# Mutating a nanobody against an SMc04008-like domain-containing protein

The target is an SMc04008-like domain-containing protein: MDDATRTELEAAAFRAMRDHLRARTDVQNIDMMNLAGFCRNCLSRWYQEAAEARGVPMDKETARELVYGEPYDQWRAKHQTEASDAQKAAFARSHAEH

The starting nanobody, numbered sequentially along its chain, is: EVQLLESGGGEVQPGGSLRLSCAASGFTFSTYIMSWYRQAPGKQREWVSTIRPSGSIKYAESVKGRFTISRDNAKNTLYLQMSSLRAEDTAVYYCAAASIDYTTGLYTAYWGQGTLVTVKP

Co-folded model of the target and the binder:
Amino acid sequence: MDDATRTELEAAAFRAMRDHLRARTDVQNIDMMNLAGFCRNCLSRWYQEAAEARGVPMDKETARELVYGEPYDQWRAKHQTEASDAQKAAFARSHAEH
Amino acid sequence: EVQLLESGGGEVQPGGSLRLSCAASGFTFSTYIMSWYRQAPGKQREWVSTIRPSGSIKYAESVKGRFTISRDNAKNTLYLQMSSLRAEDTAVYYCAAASIDYTTGLYTAYWGQGTLVTVKP
């Protein structure tokens, strides 16, 4: 398998993951962070960092739009819930243990 | 062909003001996300501000309250009004334009040539 084909397969797998996460609006970003250490916003950051490394203008809000499929403020208003005390405590502990 | 031509840079004393302009051509200006970036000598280029077709505006925390982004769709021109300038604002300032196709994820983006802003120590 050549490098061009591998890149296309990896891009297809990323798009499938992105679309799956778009559909799972019942799953909060803090739950993903607590379970797996990354969330939709982490994917957005990695996308922005790759763009920056290649000299492509992309700010963090624009990268979130690419991953979420809509402006992030709109997605947040529709789907993001307030984190519970248990969720906040789990997140704070994981950051304190750097 | 797409062009983004910045102007309005120059030297200014600390606390001073400048207004940057970016003249755009070669695309439908009113539908594009427009941004300012800056690059200080020896540093990575950093985002400054974005104004969207909807009129939604965001600023980097370091410039919030001092810089004002605006657009004039009739003149195809993006602006950055800079006030209360500090030595750390010294940089080459770049205009950028972007468009997103939300269905395909196609991202089209362009850089301007840059205009130098120098805030004397």
């Amino acid at each position: 398998m050549d490098d061009a084909t591998r890149t296309e397969l990896e891009a297809a797998a990323f798009r499938a993951m992105r679309d799956h996460l778009r559909a799972r609006t019942d799953v909060q970003n803090i739950d993903m962070m607590n379970l797996a250490g990354f969330c939709r916003n982490c994917l957005s950051r990695w996308y922005q960092e790759a763009a920056e490394a290649r000299g492509v203008p992309m700010d963090k809000e624009t990268a979130r739009e690419l991953v979420y499929g809509e402006p992030y403020d709109q997605w947040r208003a529709k789907h993001q819930t307030e984190a519970s005390d248990a969720q906040k405590a789990a997140f704070a502990r994981s950051h304190a243990e750097h | 062909e797409v062009q983004l031509l910045e102007s309005g840079g120059g030297e200014v004393q600390p606390g001073g003001s400048l207004r940057l302009s970016c003249a755009a051509s070669g695309f439908t200006f009113s539908t594009y996300i427009m941004s300012w970036y800056r690059q200080a000598p020896g540093k990575q280029r950093e985002w400054v501000s974005t104004i969207r077709p909807s009129g939604s505006i965001k600023y980097a925390e370091s410039v919030k309250g001092r810089f004002t982004i605006s657009r004039d769709n009739a003149k195809n021109t993006l602006y950055l009004q800079m006030s209360s300038l500090r030595a750390e604002d010294t940089a080459v300032y770049y205009c950028a334009a972007a468009s997103i196709d939300y269905t395909t994820g196609l991202y089209t983006a362009y850089w301007g040539q840059g205009t130098l802003v120098t805030v004397k120590p």

All structures and binding outcomes here are computed predictions, not laboratory measurements.

1. What does the mutation R52L do? In the nanobody's CDR2, R52 forms a salt bridge with target E65. Leucine is predicted to be severely damaging, so the starting design remains the reference, the best design so far. The candidate cannot be placed reliably on the target, possibly because this acidic surface needs a positive partner.

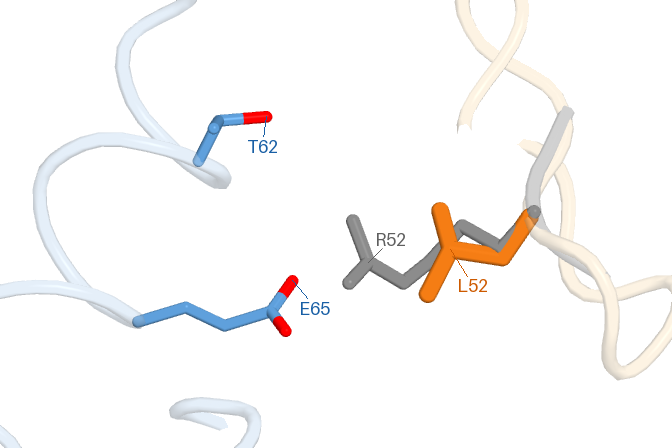
R52L overlaid on the reference pose near target T62 and E65, with the old side chain gray, the new one orange and target residues blue. Dashes in these pictures mark polar contacts in a single prediction; the text counts only contacts that most of the models share.

2. How does I100V fare? I100, in the nanobody's CDR3, rests against target E65 and L66. The mutation is predicted to be tolerated, and the reference stands. The shorter valine keeps L66 but loses E65, and nanobody W47 drops its hydrogen bond to target D59. The hydrophobic contact with L66 may be what counts most.

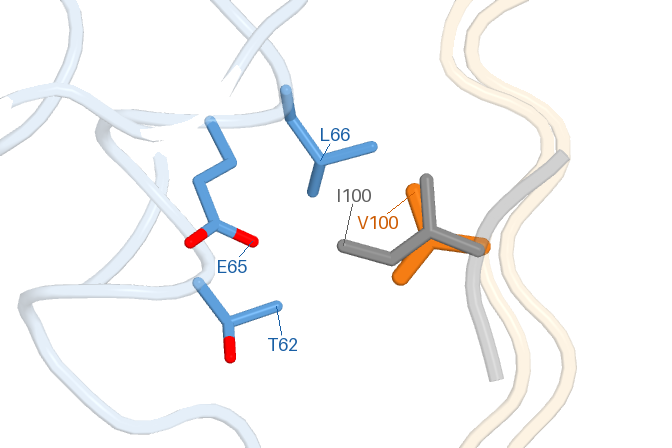
I100V beside target T62, E65 and L66.

3. What happens with R52K, another replacement for the arginine that pairs with target E65? Predicted binding is essentially unchanged, and arginine stays. Lysine makes the same salt bridge, which leucine cannot, suggesting that positive charge matters more here than the exact shape carrying it.

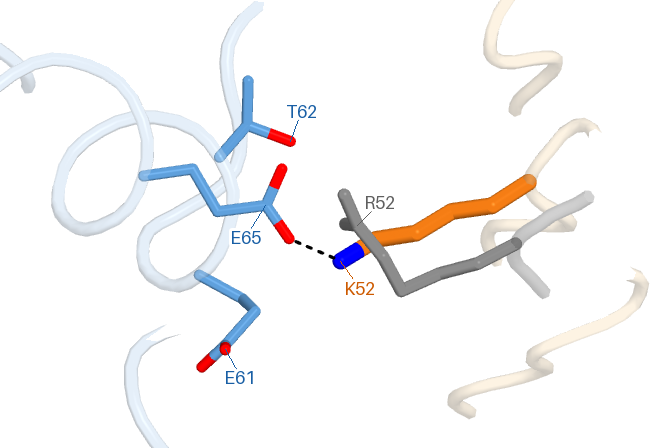
R52K beside target E61, T62 and E65.

4. What is the effect of Y107P? This CDR3 tyrosine lies against target V56, M58, T62 and L66 and hydrogen-bonds to the backbone of P57. The candidate is predicted to bind far worse and is dropped. No dependable binding arrangement emerges. Proline removes both the aromatic ring and the hydroxyl, and it may also distort the loop.

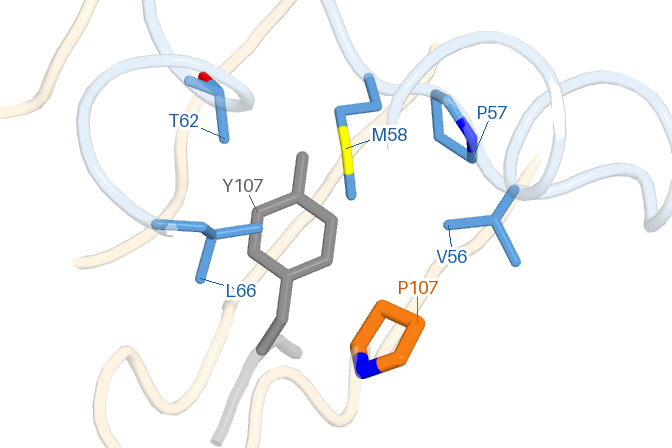
Y107P with target V56, P57, M58, T62 and L66.

5. What comes of reversing a charge with K58E? Nanobody K58, in CDR2, forms a salt bridge with target D73. The candidate comes out ahead in the prediction and becomes the reference. The glutamate sits against target E61 despite their like charges. At target D59, nanobody R52 gains a salt bridge while W47 loses its hydrogen bond. The new bridge may help, but the glutamate's own contacts do not explain the gain.

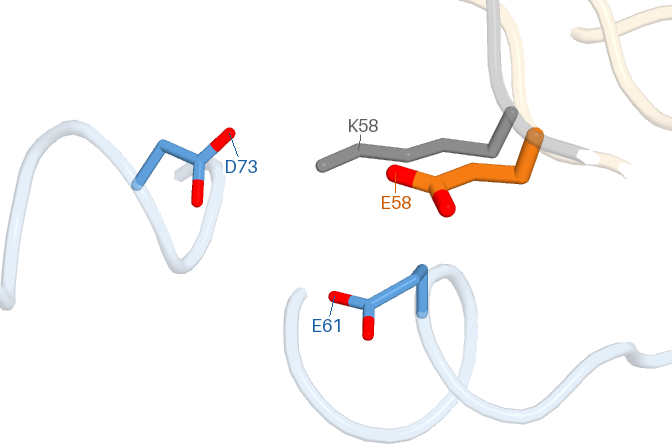
K58E with target E61 and D73.

6. How does Y107F compare? It removes only the hydroxyl from the tyrosine that bonds to target P57 and covers the patch around it. The mutation is predicted to impair binding and is not kept. Phenylalanine still touches target V56, M58, T62 and L66, but the backbone hydrogen bond is gone, which is the likely cost. Nanobody E58 also ends up near the similarly charged target D59.

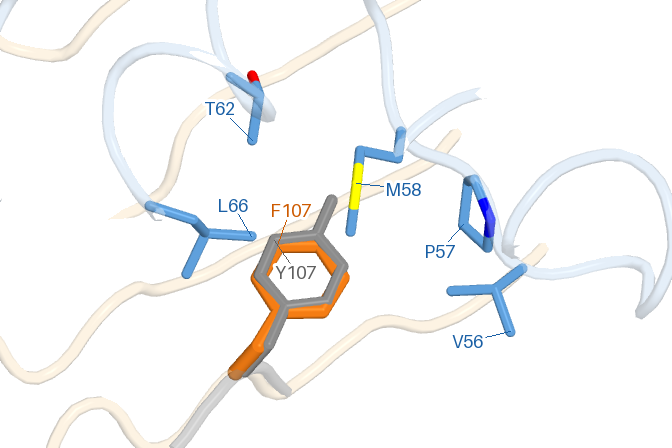
Y107F with target V56, P57, M58, T62 and L66.

7. And Y107M, which offers that same patch a flexible side chain? This candidate is predicted to bind worse, so tyrosine stays. Methionine reaches only target V56 and M58 and makes no bond to P57. Nanobody Y37 also loses its bond to the backbone of target D59, and nanobody I100 leaves target E65. Hydrophobic character alone seems insufficient here.

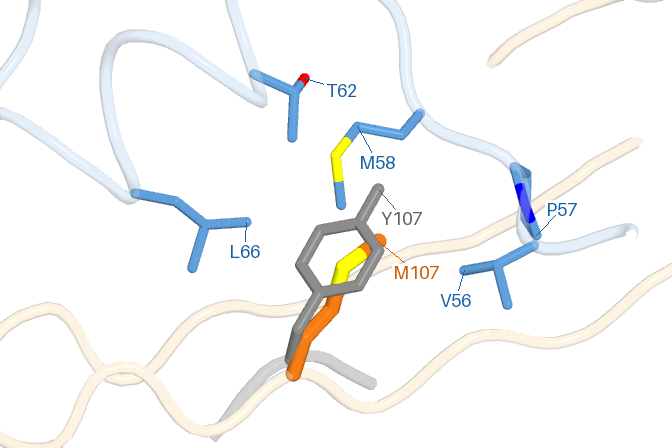
Y107M with target V56, P57, M58, T62 and L66.

8. What does Y102S change? In CDR3, Y102 hydrogen-bonds to target E65 and leans on both E65 and G69. The mutation is predicted to be advantageous and joins K58E in the reference. Serine still touches both residues, bonds to the backbone of G69, and uses its own backbone to bond to target R22. The backbones of nanobody T103 and T104 gain bonds to target R22 and R18, respectively. A smaller side chain may let the loop settle more snugly.

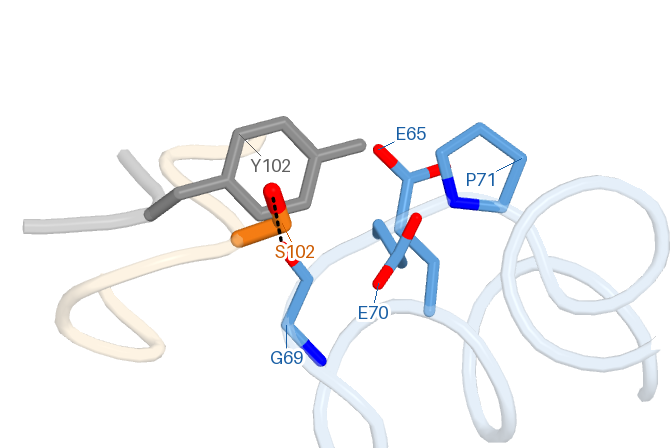
Y102S beside target E65, G69, E70 and P71.

9. Where does Y110W land? This CDR3 tyrosine only grazes target P57. The candidate comes out level in the prediction, leaving the reference unchanged. Tryptophan makes equally little contact, so its larger ring probably lies outside the working interface.

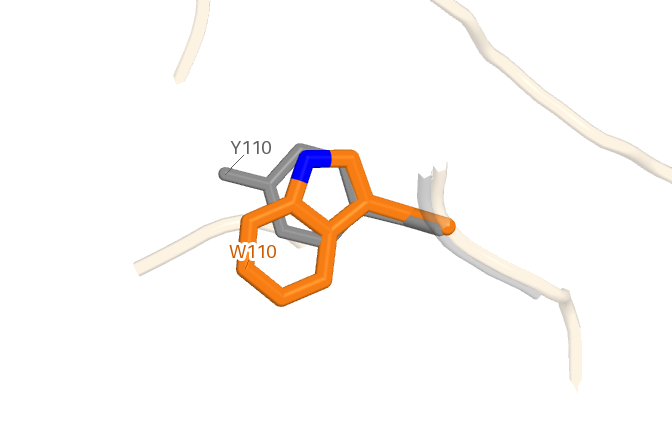
A close-up of Y110W, with no target residue near enough to be drawn.

10. What follows from adding a side chain with G105V? In CDR3, G105 lies just within reach of target R18, Y47 and L66. Valine is predicted to impair binding severely and is discarded. It presses against target R18 and L66, but nanobody T103 and T104 lose their backbone bonds to the target arginines, and nanobody S102 loses contact with target E65. The loop probably depends on glycine's small size or flexibility.

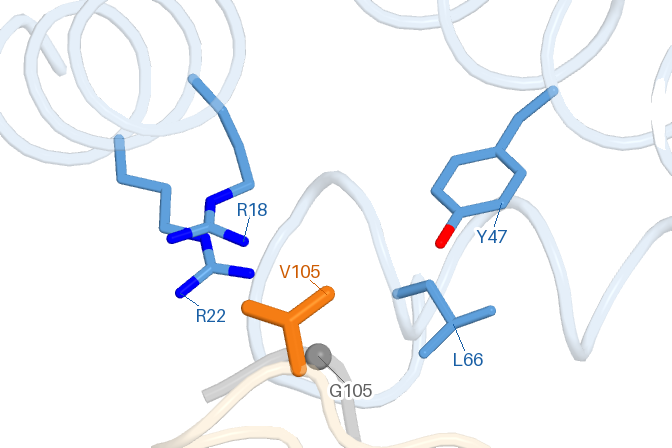
G105V with target R18, R22, Y47 and L66.

11. How does I100L perform? It moves the branch point of the side chain that rests on target E65 and L66. The candidate is predicted to bind better and becomes the reference, which now carries K58E, Y102S and I100L. Leucine touches the same residues, while nanobody Y107 gives up target L66. These contacts do not account for the gain, although leucine's shape may fit the target helix better.

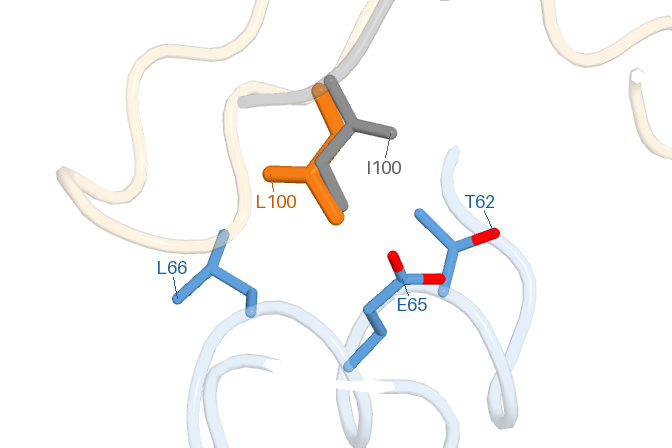
I100L beside target T62, E65 and L66.

12. What if S102Y now restores the original tyrosine? Nanobody S102 touches target E65 and G69, with hydrogen bonds to G69 and R22. The reversion comes out behind in the prediction, so serine stays. Tyrosine keeps the backbone bond to R22 and bonds to E65, which also gains a salt bridge from nanobody R52. It lacks the bond to the G69 backbone, however, suggesting that this bond or serine's compactness outweighs the added contacts.

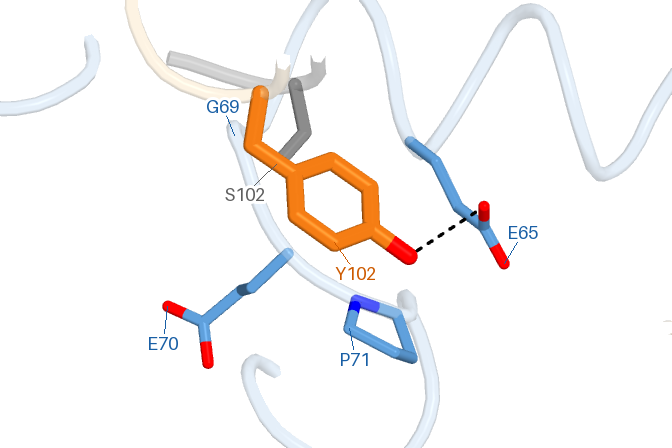
S102Y beside target E65, G69, E70 and P71.

13. What about the reversion E58K? In the reference, nanobody E58 sits against target E61. Lysine is predicted to be damaging, and glutamate is retained. The lysine only brushes target E61 and D73, without recovering its original salt bridge. Nanobody R52 gains a bridge to target E61, but nanobody T50 and T104 lose contacts with target D59 and R18, respectively. The effect of this position may therefore be indirect.

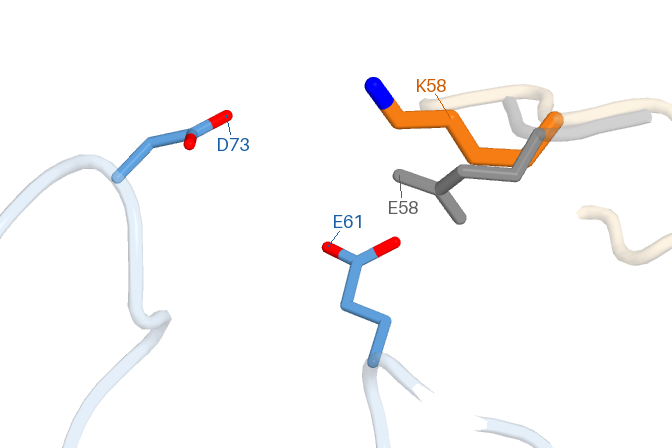
E58K with target E61 and D73.

14. How does the design respond to T103R? In CDR3, T103 hydrogen-bonds to target R22 through its backbone. Arginine is predicted to be tolerated without clear benefit, so it is not carried forward. The bond survives, presumably because it does not rely on the side chain.

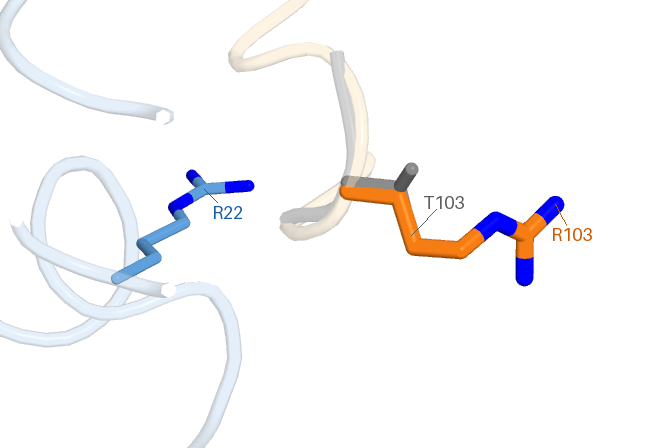
T103R beside target R22.

15. What does S35R do in CDR1? The serine makes only marginal contact with target D59. The candidate falls far behind in the prediction and is set aside. Its placement is too uncertain to reveal new contacts. One possibility is that arginine is too bulky for this spot, even with an acidic partner nearby.

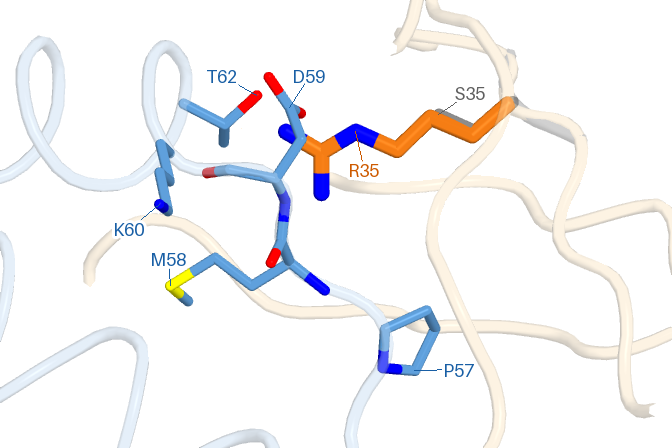
S35R overlaid on the reference pose, with target P57, M58, D59, K60 and T62.

16. What is the result of T50S? This CDR2 threonine is in contact with target D59. Predicted binding stays about the same, and the reference keeps threonine. Serine hydrogen-bonds to D59, so either small hydroxyl-bearing residue seems to suit the aspartate.

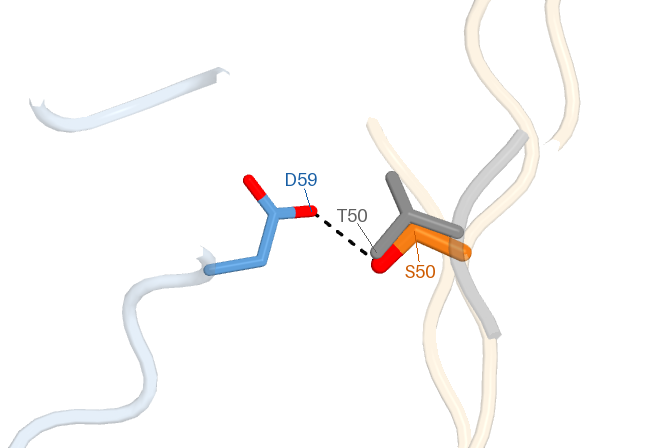
T50S beside target D59.

17. How does G105R turn out? Nanobody G105 now lightly touches target R18 and L66. Arginine is predicted to be highly damaging, so glycine remains. Although it forms a salt bridge with target E65, nanobody S102 loses its bond to target R22, and nanobody W47 and E58 no longer pack against target D59 and E61. As with valine, the added bulk seems to disturb how the nanobody sits.

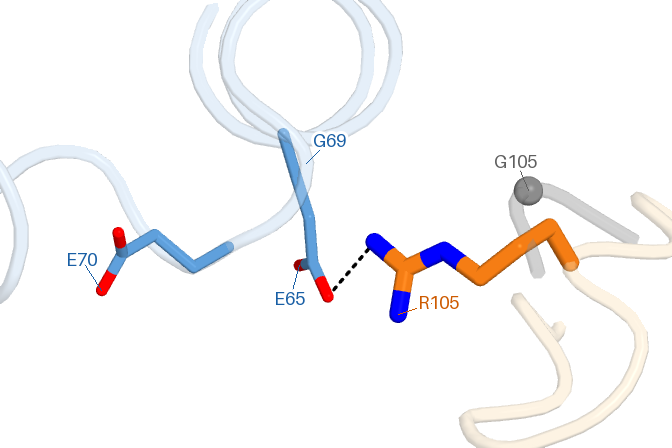
G105R with the reference nanobody overlaid on the candidate's pose, near target E65, G69 and E70.

18. What does the charge reversal R52D bring? In the current reference, nanobody R52 pairs with target D59 and hydrogen-bonds to target T62. The candidate is predicted to bind much worse and is rejected. It yields no trustworthy model of the complex, but repulsion from target D59, E61 and E65 is a plausible cause.

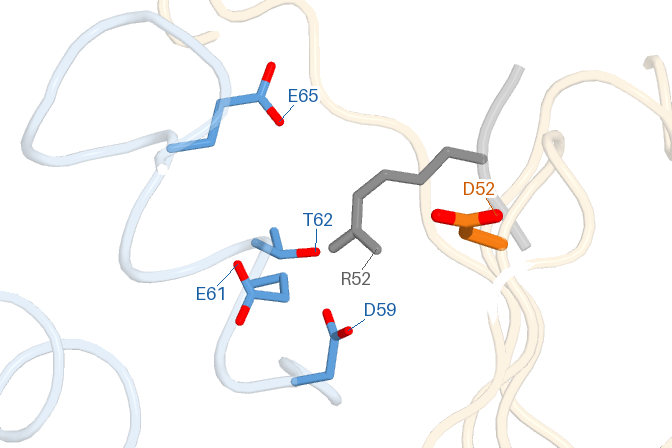
R52D with target D59, E61, T62 and E65.

19. How does an aromatic ring fare in L100Y? Nanobody L100 lies against target E65 and L66. Tyrosine is predicted to impair binding greatly, and leucine stays. The ring touches the same residues, but nanobody S102 loses its bonds to target R22 and G69 and its contact with E65. The larger side chain probably displaces the neighboring stretch of loop.

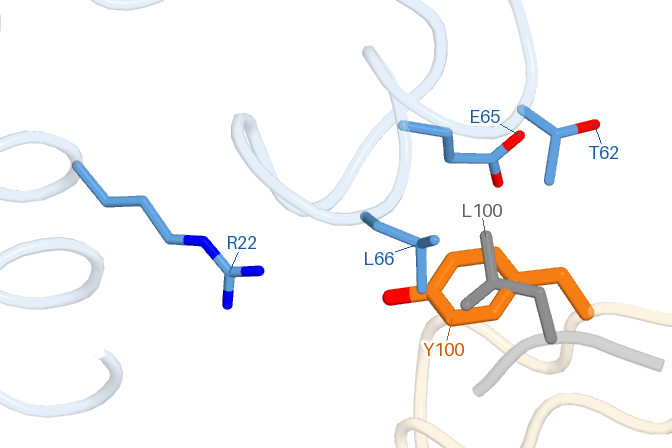
L100Y with target R22, T62, E65 and L66.

The best design overall carries K58E, I100L and Y102S. It is predicted to bind far better than the starting nanobody, and its interface is modelled with confidence.

Its sequence is: EVQLLESGGGEVQPGGSLRLSCAASGFTFSTYIMSWYRQAPGKQREWVSTIRPSGSIEYAESVKGRFTISRDNAKNTLYLQMSSLRAEDTAVYYCAAASLDSTTGLYTAYWGQGTLVTVKP

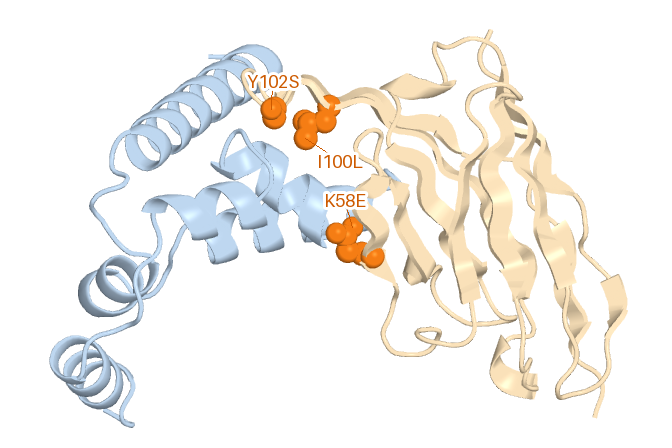
The final complex, with the target pale blue, the nanobody pale orange and the side chains from K58E, I100L and Y102S as orange spheres.

The predictions favor a binder that grips the target loop from G55 to D59 and covers the adjoining helix. Nanobody Y37, A96, A109 and W111 surround target P57, although none was varied. Nanobody position 107 favors tyrosine, apparently for both its ring and its hydrogen bond to the target backbone.

Facing the target's acidic D59, E61 and E65, the predictions favor arginine or lysine at nanobody position 52 and accept threonine or serine at 50. Glutamate is preferred to lysine at nanobody position 58, which simple charge matching does not explain.

In CDR3, they favor a medium-sized aliphatic residue at 100, with leucine the best tried, along with serine at 102 and glycine at 105. This combination appears to let the loop's backbone bond to target R18 and R22. Nanobody positions 103 and 110 accept the replacements tried. The changes predicted to cost most, and so the ones to avoid, are removing the positive charge at 52, placing proline at 107, and adding bulk at 35, 100 or 105.